Mutational analysis of a minibinder against a dihydroxybiphenyl dioxygenase domain-containing protein

The target is a dihydroxybiphenyl dioxygenase domain-containing protein from the Microgenomates group.

Target sequence: MKSDDYSSFLDSWFSNIEKSGIDISGFPLDHLGYSVGSSEEYEETKKEFFKKKDKLASEIIFSGRRVAVIQLLKPLEYRDYHISAIELLEPKKGEKTFTGFEHAEFIISEPFEDMVKKYPKLPWDTNNINKPDFPRLKLVFDNEMELKFRHTPILKS

Starting binder sequence: QKKKSEEDEEELMENAIEQLQSYYQQIIDYIERNGGGDVDPEELMQMIQQLFNFIRFVLEFFQ

Co-folded model of the target and the binder:
């Protein structure tokens, strides 16, 4: 994974948000999501993070694939955002995935339902707002980038 | 310069040991929470495989 690529992703990702009209003032940017095309690439990407002294904060098996949370030694800087974590996603068996950044996730304090009511014309994905383990609100943009909202940081203190 | 290289290798080894301990503790915690007979063998084997995969990674990296 090349750290330079995150700025190009975020340029496009924030452009989608600006077009959507969502007011993101004051929301911390919790982490970026990075997908890879194979299990081999997942391992190679973990090695790259390790060489840079980034920490593997957690790794779980979820739906038959691995998901790693990487705590960055040096947070990514973008505008006034400081991003301390990357979620590294192994592809599910049989799933076609690309290599690259796919989503970013804000922390919000308001109920997910209030966000949906505030922007009712947006094509929200609310399937996961009541998940007991990992509740989140999602919006998939036309270019398949994803905006996510969560209530708690991905890095556990 | 030589001191920085030695410090980097030491820090990487410390990170590796910390992560190995974390994987081990995950397994222990899982067994203790489910020690009443509800341990899922497939789930436990996945956790053990994570640990061995990381051990292999560490051995290859430092050799």
């Amino acid at each position: 994974m090349k750290s330079d690529d995150y700025s190009s992703f975020l340029d496009s990702w924030f452009s989608n948000i600006e077009k959507s009209g969502i007011d993101i003032s004051g929301f911390p940017l919790d982490h970026l999501g990075y997908s890879v095309g194979s299990s081999e690439e997942y391992e190679e990407t973990k090695k790259e993070f390790f060489k840079k002294k980034d920490k593997l904060a957690s790794e779980i098996i979820f739906s038959g694939r691995r998901v790693a949370v990487i705590q960055l030694l040096k947070p990514l800087e973008y505008r006034d955002y400081h991003i301390s974590a990357i979620e590294l996603l192994e592809p599910k068996k049989g799933e076609k995935t690309f290599t690259g950044f796919e989503h970013a996730e804000f922390i919000i304090s308001e109920p997910f339902e209030d966000m949906v009511k505030k922007y009712p014309k947006l094509p929200w994905d609310t399937n996961n707002i009541n998940k007991p383990d990992f509740p989140r609100l999602k919006l998939v943009f036309d270019n398949e980038m994803e905006l996510k909202f969560r209530h708690t940081p991905i890095l556990k203190s | 310069q030589k001191k920085k290289s030695e410090e980097d290798e030491e820090e990487l080894m410390e990170n590796a040991i910390e992560q190995l301990q974390s994987y081990y503790q995950q397994i222990i915690d899982y067994i203790e929470r489910n020690g009443g007979g509800d341990v899922d063998p497939e789930e436990l084997m996945q956790m053990i495989q994570q640990l061995f995969n990381f051990i292999r990674f560490v051995l290859e990296f430092f050799q």

All structures and binding effects described here are computed, not measured.

The first design is Q26E+Q50N. Binder Q26 only grazes target E59, while Q50 hydrogen-bonds to that residue's backbone. Carrying both mutations, the binder forms a stronger predicted interaction and becomes the parent sequence, on which further mutations are made. In a shifted pose, E26 forms a salt bridge with target K55, and N50 lies against target S58, bonding to the backbone of A57 and E59. Either the charge pairing or the backbone bonding could explain the gain.

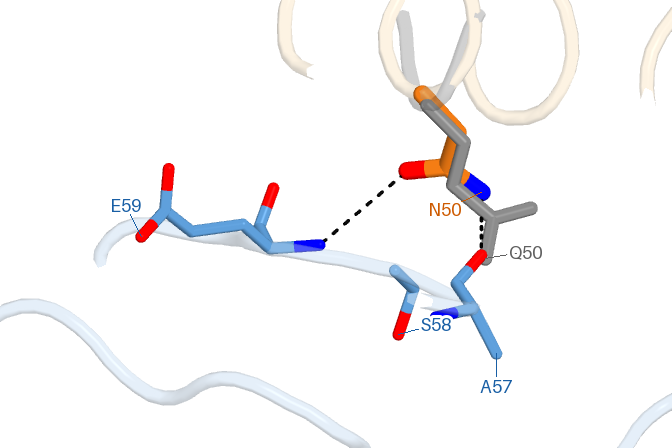
Q50N near target A57, S58 and E59, with the old binder overlaid on the new pose (old side chain gray, new orange, target residues blue). Each close-up shows one of several predicted models, with close polar atoms joined by dashes; a bond that most other predictions lack is treated as absent in the text.

Q19N+S22K alters two binder contacts with target K55: Q19 rests on it while bonding to the target D54 backbone, and S22 hydrogen-bonds to it. The pair yields a binder predicted to grip far less firmly. No reliable pose emerges. Asparagine may fall short of the backbone, and the new lysine may repel target K55.

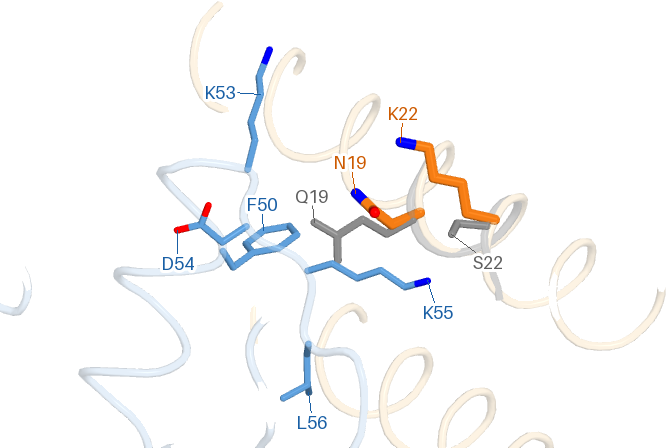
Q19N+S22K overlaid on the parent pose, near target K53, D54 and K55.

F57M+F62V replaces binder rings that touch target F50, with F57 also covering target K46 and K47. Following these mutations, the binder is expected to bind far less tightly. It cannot be placed with confidence, possibly because this patch needs broad aromatic surfaces.

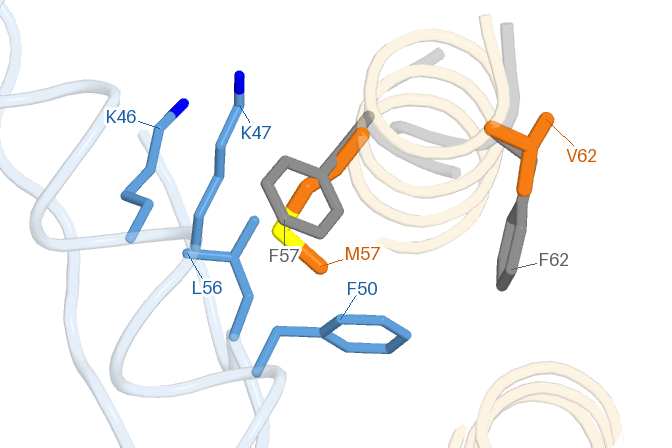
F57M+F62V overlaid on the parent pose, near target K46, K47, F50 and L56.

In K3D+Y23H, binder K3 has no stable contact, whereas Y23 leans on target K55 and bonds to the L56 backbone. With this pair, predicted binding improves greatly, and both mutations join the parent sequence. H23 keeps those contacts and adds target A57, while binder N15 and Q19 settle against target F50. The smaller ring probably fits the strand better, since D3 remains unengaged, although neither mutation is tested alone.

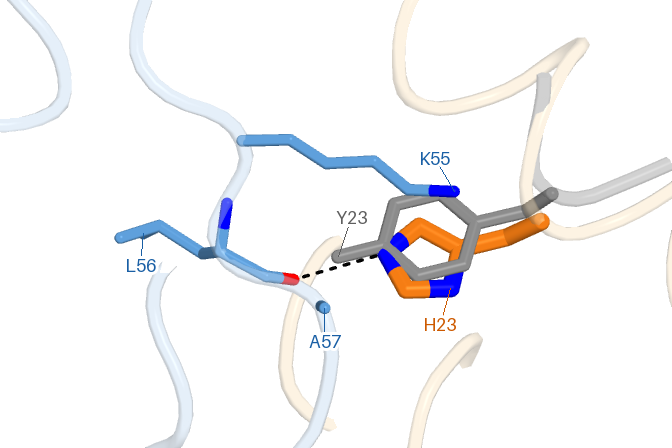
Y23H beside target K55, L56 and A57.

N15V+H23Y+Q46Y changes binder residues that bond to the target backbone at F50, L56 and E59, respectively. The resulting interaction is computed to be weaker than that of the parent sequence. V15 touches only target K53, Y23 loses target A57, and Y46 trades its backbone bond for a bond to target S58. Any of these changes could contribute.

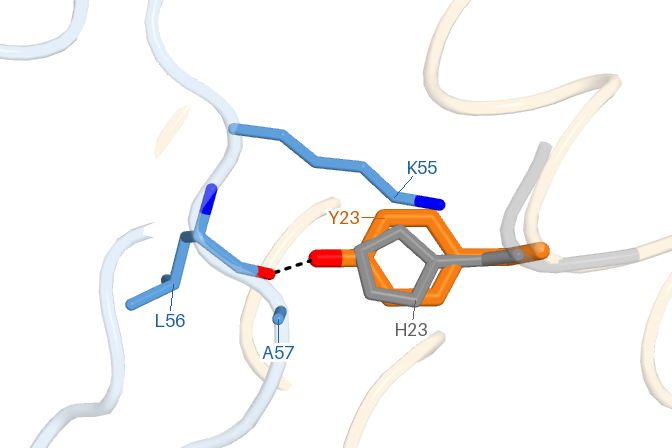
H23Y beside target K55, L56 and A57.

I31V+E42R affects binder positions without lasting target contacts. It yields a binder predicted to grip about as firmly as the parent sequence. Neither new side chain engages the target, which probably explains why even a charge reversal is tolerated.

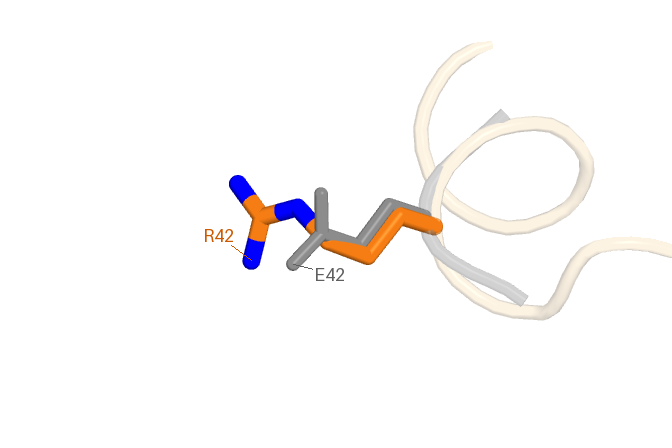
E42R, with no target residue close enough to draw.

In Q1S+I17R+N53S, only binder N53 starts with a stable contact, a bond to the target E59 backbone. Following these mutations, the binder is expected to bind about as tightly as before. S53 also bonds to target E59, suggesting that another small polar residue can serve, while S1 and R17 stay free. The parent sequence is retained.

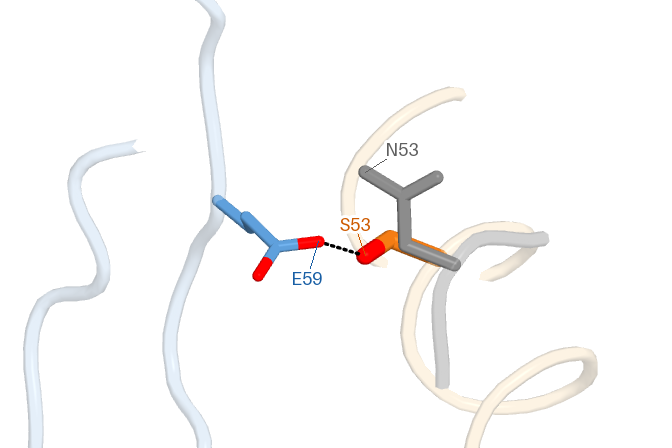
N53S beside target E59.

L12M+N50D changes binder L12, which rests on target F50 and K51, and N50, which meets target S58 and the E59 backbone. With this pair, predicted binding holds roughly steady, and neither mutation is kept. Those contacts persist, and D50 adds a salt bridge to target K156, whose benefit may be offset by the cost of desolvating the charges.

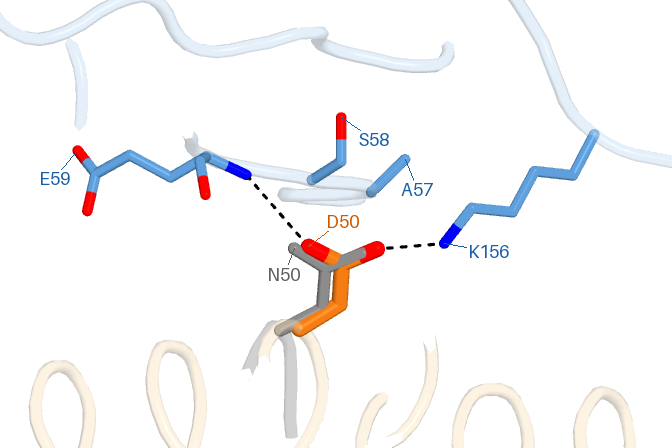
N50D among target A57, S58, E59 and K156.

L12W+N15I+N50Q revisits both positions along with binder N15, which contacts target F50 and K53. The modelled interaction approximately matches that of the parent sequence, which stays in place. W12 retains target K51 but not F50, I15 keeps the packing without the backbone bond, and Q50 preserves the asparagine's contacts. Binder E60 also moves away from like-charged target E43, so gains and losses may cancel.

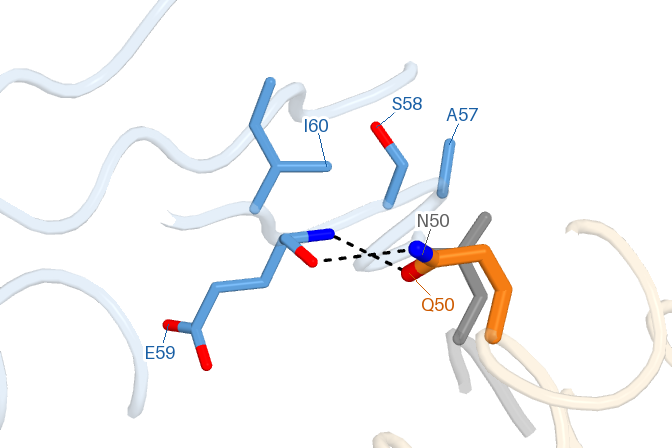
N50Q beside target A57 through I60.

L12F+S22A replaces the binder leucine on target F50 and K51 and the serine bonded to target K55. It yields a far less firm predicted grip. F12 loses target K51, A22 scarcely reaches target K55, and binder A16 and F61 leave target F50. Because position 12 tolerates methionine and tryptophan in other designs, the missing hydroxyl is a plausible cause, though not an isolated one.

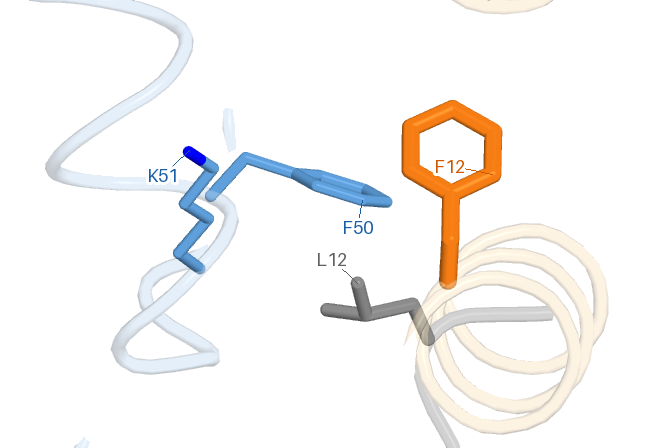
L12F beside target F50 and K51.

E26D+F57Q+F62Y involves the binder's salt bridge to target K55, its ring on target K46, K47, F50 and L56, and the currently unengaged F62. Following these mutations, binding is expected to be far less tight. No dependable pose is found. Aspartate may be too short for the bridge, and glutamine too polar for the ring's site.

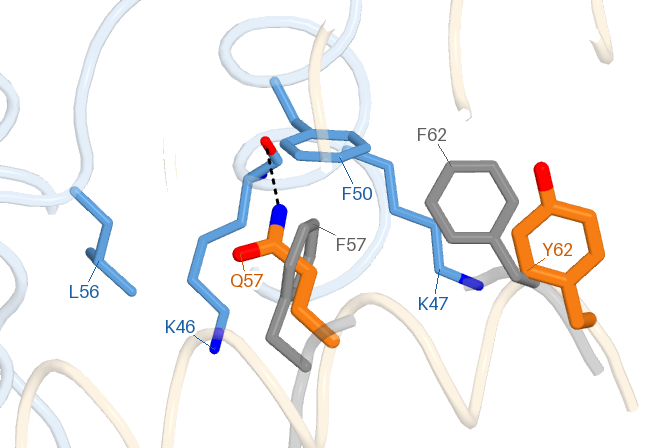
F57Q+F62Y overlaid on the parent pose, near target K46, K47, F50 and L56.

In N15R+E43F, binder N15 initially bonds to the target F50 backbone and touches K53, while binder E43 only skims target K156. With these mutations, predicted binding weakens. F43 remains peripheral, but R15 loses the backbone bond and brings positive charge near target K53, making repulsion a likely contributor.

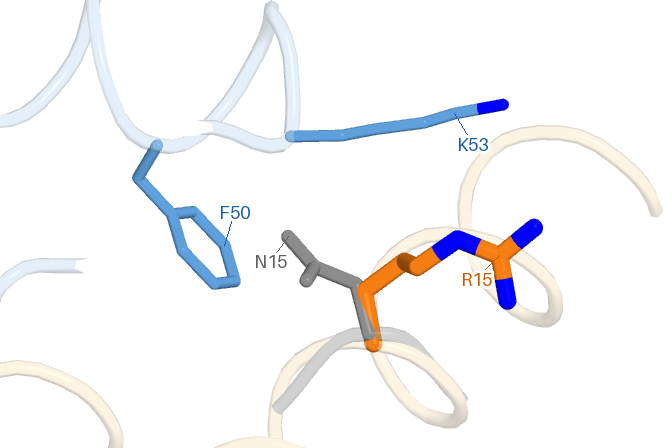
N15R beside target F50 and K53.

N53L+F57H replaces the binder amide bonded to the target E59 backbone and the ring spanning target K46, K47, F50 and L56. Carrying both, the binder forms a far weaker modelled interaction. L53 touches target E59 without bonding, and H57 loses target K47 and F50. Each seems mismatched, with a nonpolar side chain at a hydrogen-bonding site and a polar one on a hydrophobic patch.

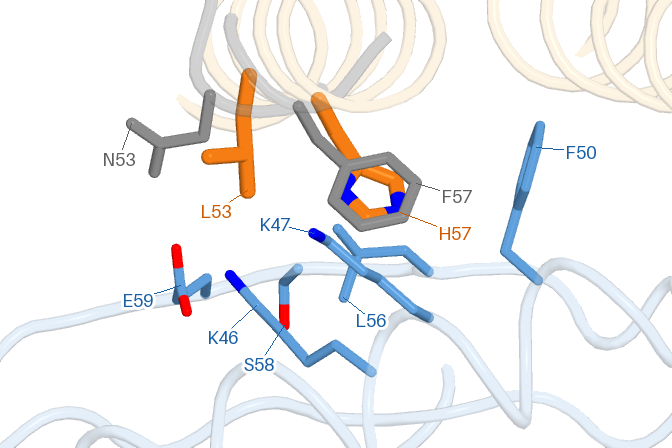
N53L+F57H near target K46, K47, F50, L56 and E59.

H23Y+N50M changes binder residues bonded to the target backbone at L56 and E59. It yields a binder computed to grip far less firmly. The pose shifts, with Y23 bonding to target E59 and M50 lying against target E59, I61 and R66. Both original backbone bonds disappear, suggesting that they help align the binder along the strand.

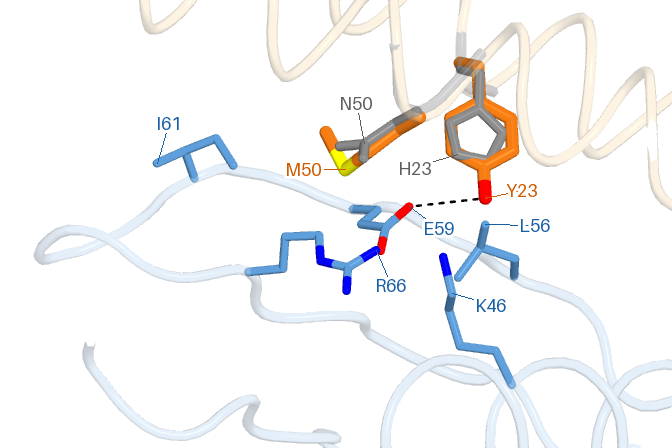
H23Y+N50M near target L56, E59, I61 and R66, with the old binder overlaid on the new pose.

In K4L+D8E+N15V, binder K4 and D8 lack stable contacts, while N15 touches target F50 and K53 and bonds to the F50 backbone. Following these mutations, the binder is predicted to bind more tightly, and all three enter the parent sequence. L4 and E8 stay unengaged, and V15 keeps only target K53. Binder Q19 exchanges a backbone bond at target L56 for one at K53, and binder F62 reaches target F50. This rearrangement may help, but valine also appears in the weaker design with H23Y+Q46Y, so its own contribution is uncertain.

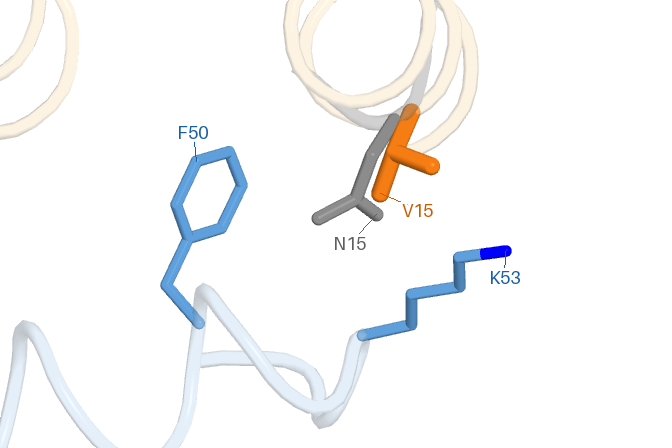
N15V beside target F50 and K53.

A16W+E26D alters the binder alanine against target F50 and the glutamate paired with target K55. With these mutations, predicted binding weakens sharply. The pose becomes uncertain, perhaps because tryptophan crowds a space suited to alanine or because the shorter acid pairs poorly.

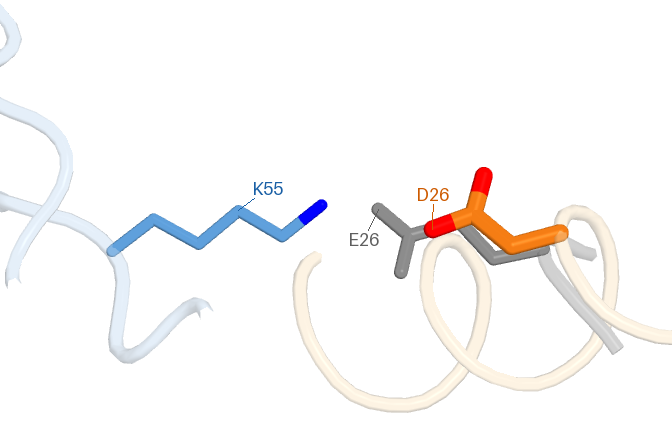
E26D beside target K55.

In Q1K+L12I+F54Y, binder Q1 now touches target K51, L12 touches target F50 and K51, and F54 rests on target L56. Carrying these mutations, the binder forms a far weaker predicted interaction. I12 keeps the leucine's contacts, but K1 disengages and Y54 only brushes target F50 and L56. The added hydroxyl may disturb hydrophobic packing, and target K51 may repel the lysine.

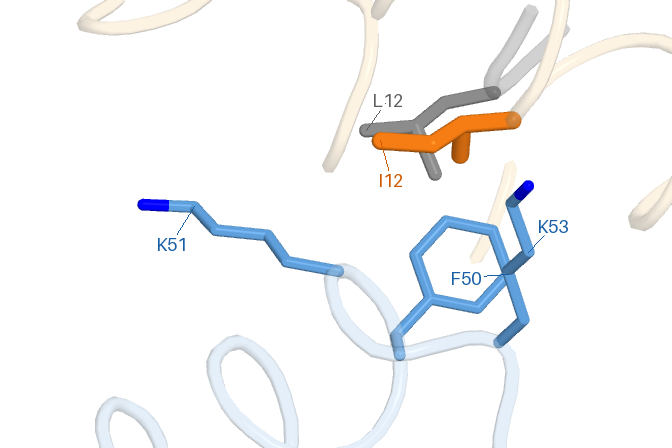
L12I beside target F50, K51 and K53.

Q46R+F61W changes binder Q46, on target I60, and F61, on target K47, F50 and K51. It yields a binder expected to grip far less firmly. W61 keeps the same partners, but binder F62 loses target F50, and R46 leaves target I60 and lies near K156. Charge repulsion and crowding by the larger ring are both plausible.

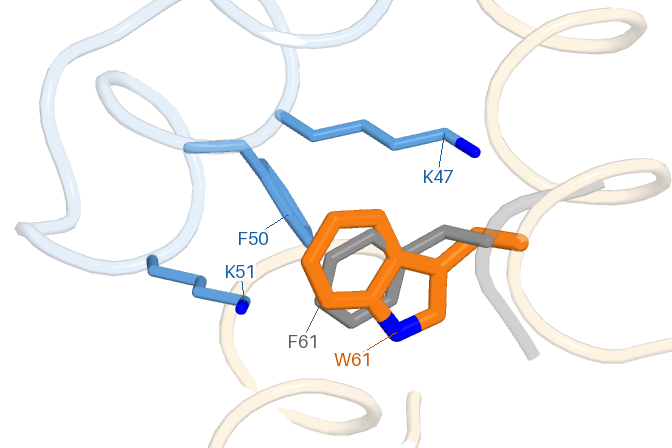
F61W beside target K47, F50 and K51.

H23Y+Q46N+F57L alters the binder histidine along target K55 to A57, the glutamine on target I60, and the ring over target F50 and its neighbors. Following these mutations, the binder is predicted to bind less tightly. Y23 loses target A57, N46 disengages, and L57 loses target F50, although binder V58 moves onto it. Reduced packing probably accounts for the decline.

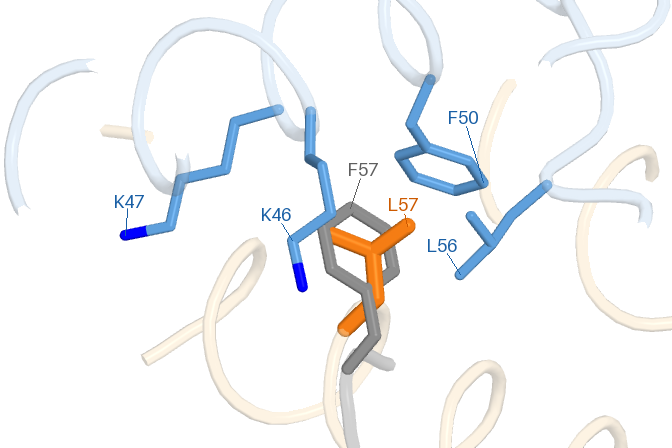
F57L beside target K46, K47, F50 and L56.

The best design overall carries K3D+K4L+D8E+N15V+Y23H+Q26E+Q50N. Its interface is modelled with confidence, and its predicted binding is far stronger than that of the starting binder.

Final binder sequence: QKDLSEEEEEELMEVAIEQLQSHYQEIIDYIERNGGGDVDPEELMQMIQNLFNFIRFVLEFFQ

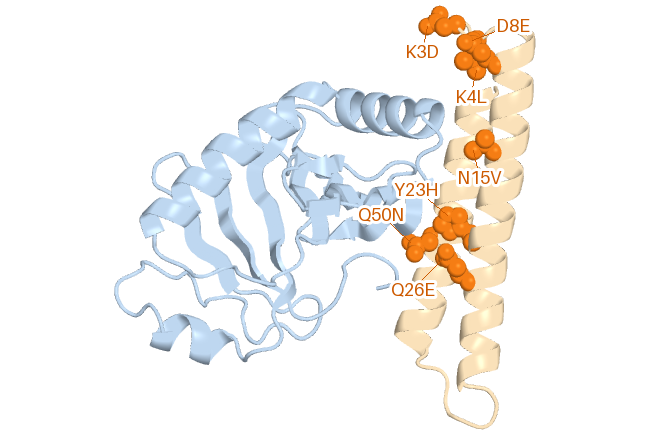
The final complex, with the target pale blue, the binder pale orange and side chains that differ from the start as orange spheres.

The predictions favor a binder that covers target F50, L56 and the nearby lysine chains with nonpolar residues: phenylalanines at 54, 57 and 61, supported by F62, a small A16 and a hydrophobic residue such as leucine at 12. Along the target strand they favor polar partners, with binder S22 and E26 engaging target K55, Q19 and H23 bonding to the nearby backbone, Q46 resting on target I60, and hydrogen-bonding side chains at 50 and 53 meeting target E59. They disfavor replacing binder F57, restoring tyrosine at 23, shortening E26, and placing positive charge at 15, 22 or 46, near target lysines. Because every design combines mutations, these preferences at single positions remain inferences.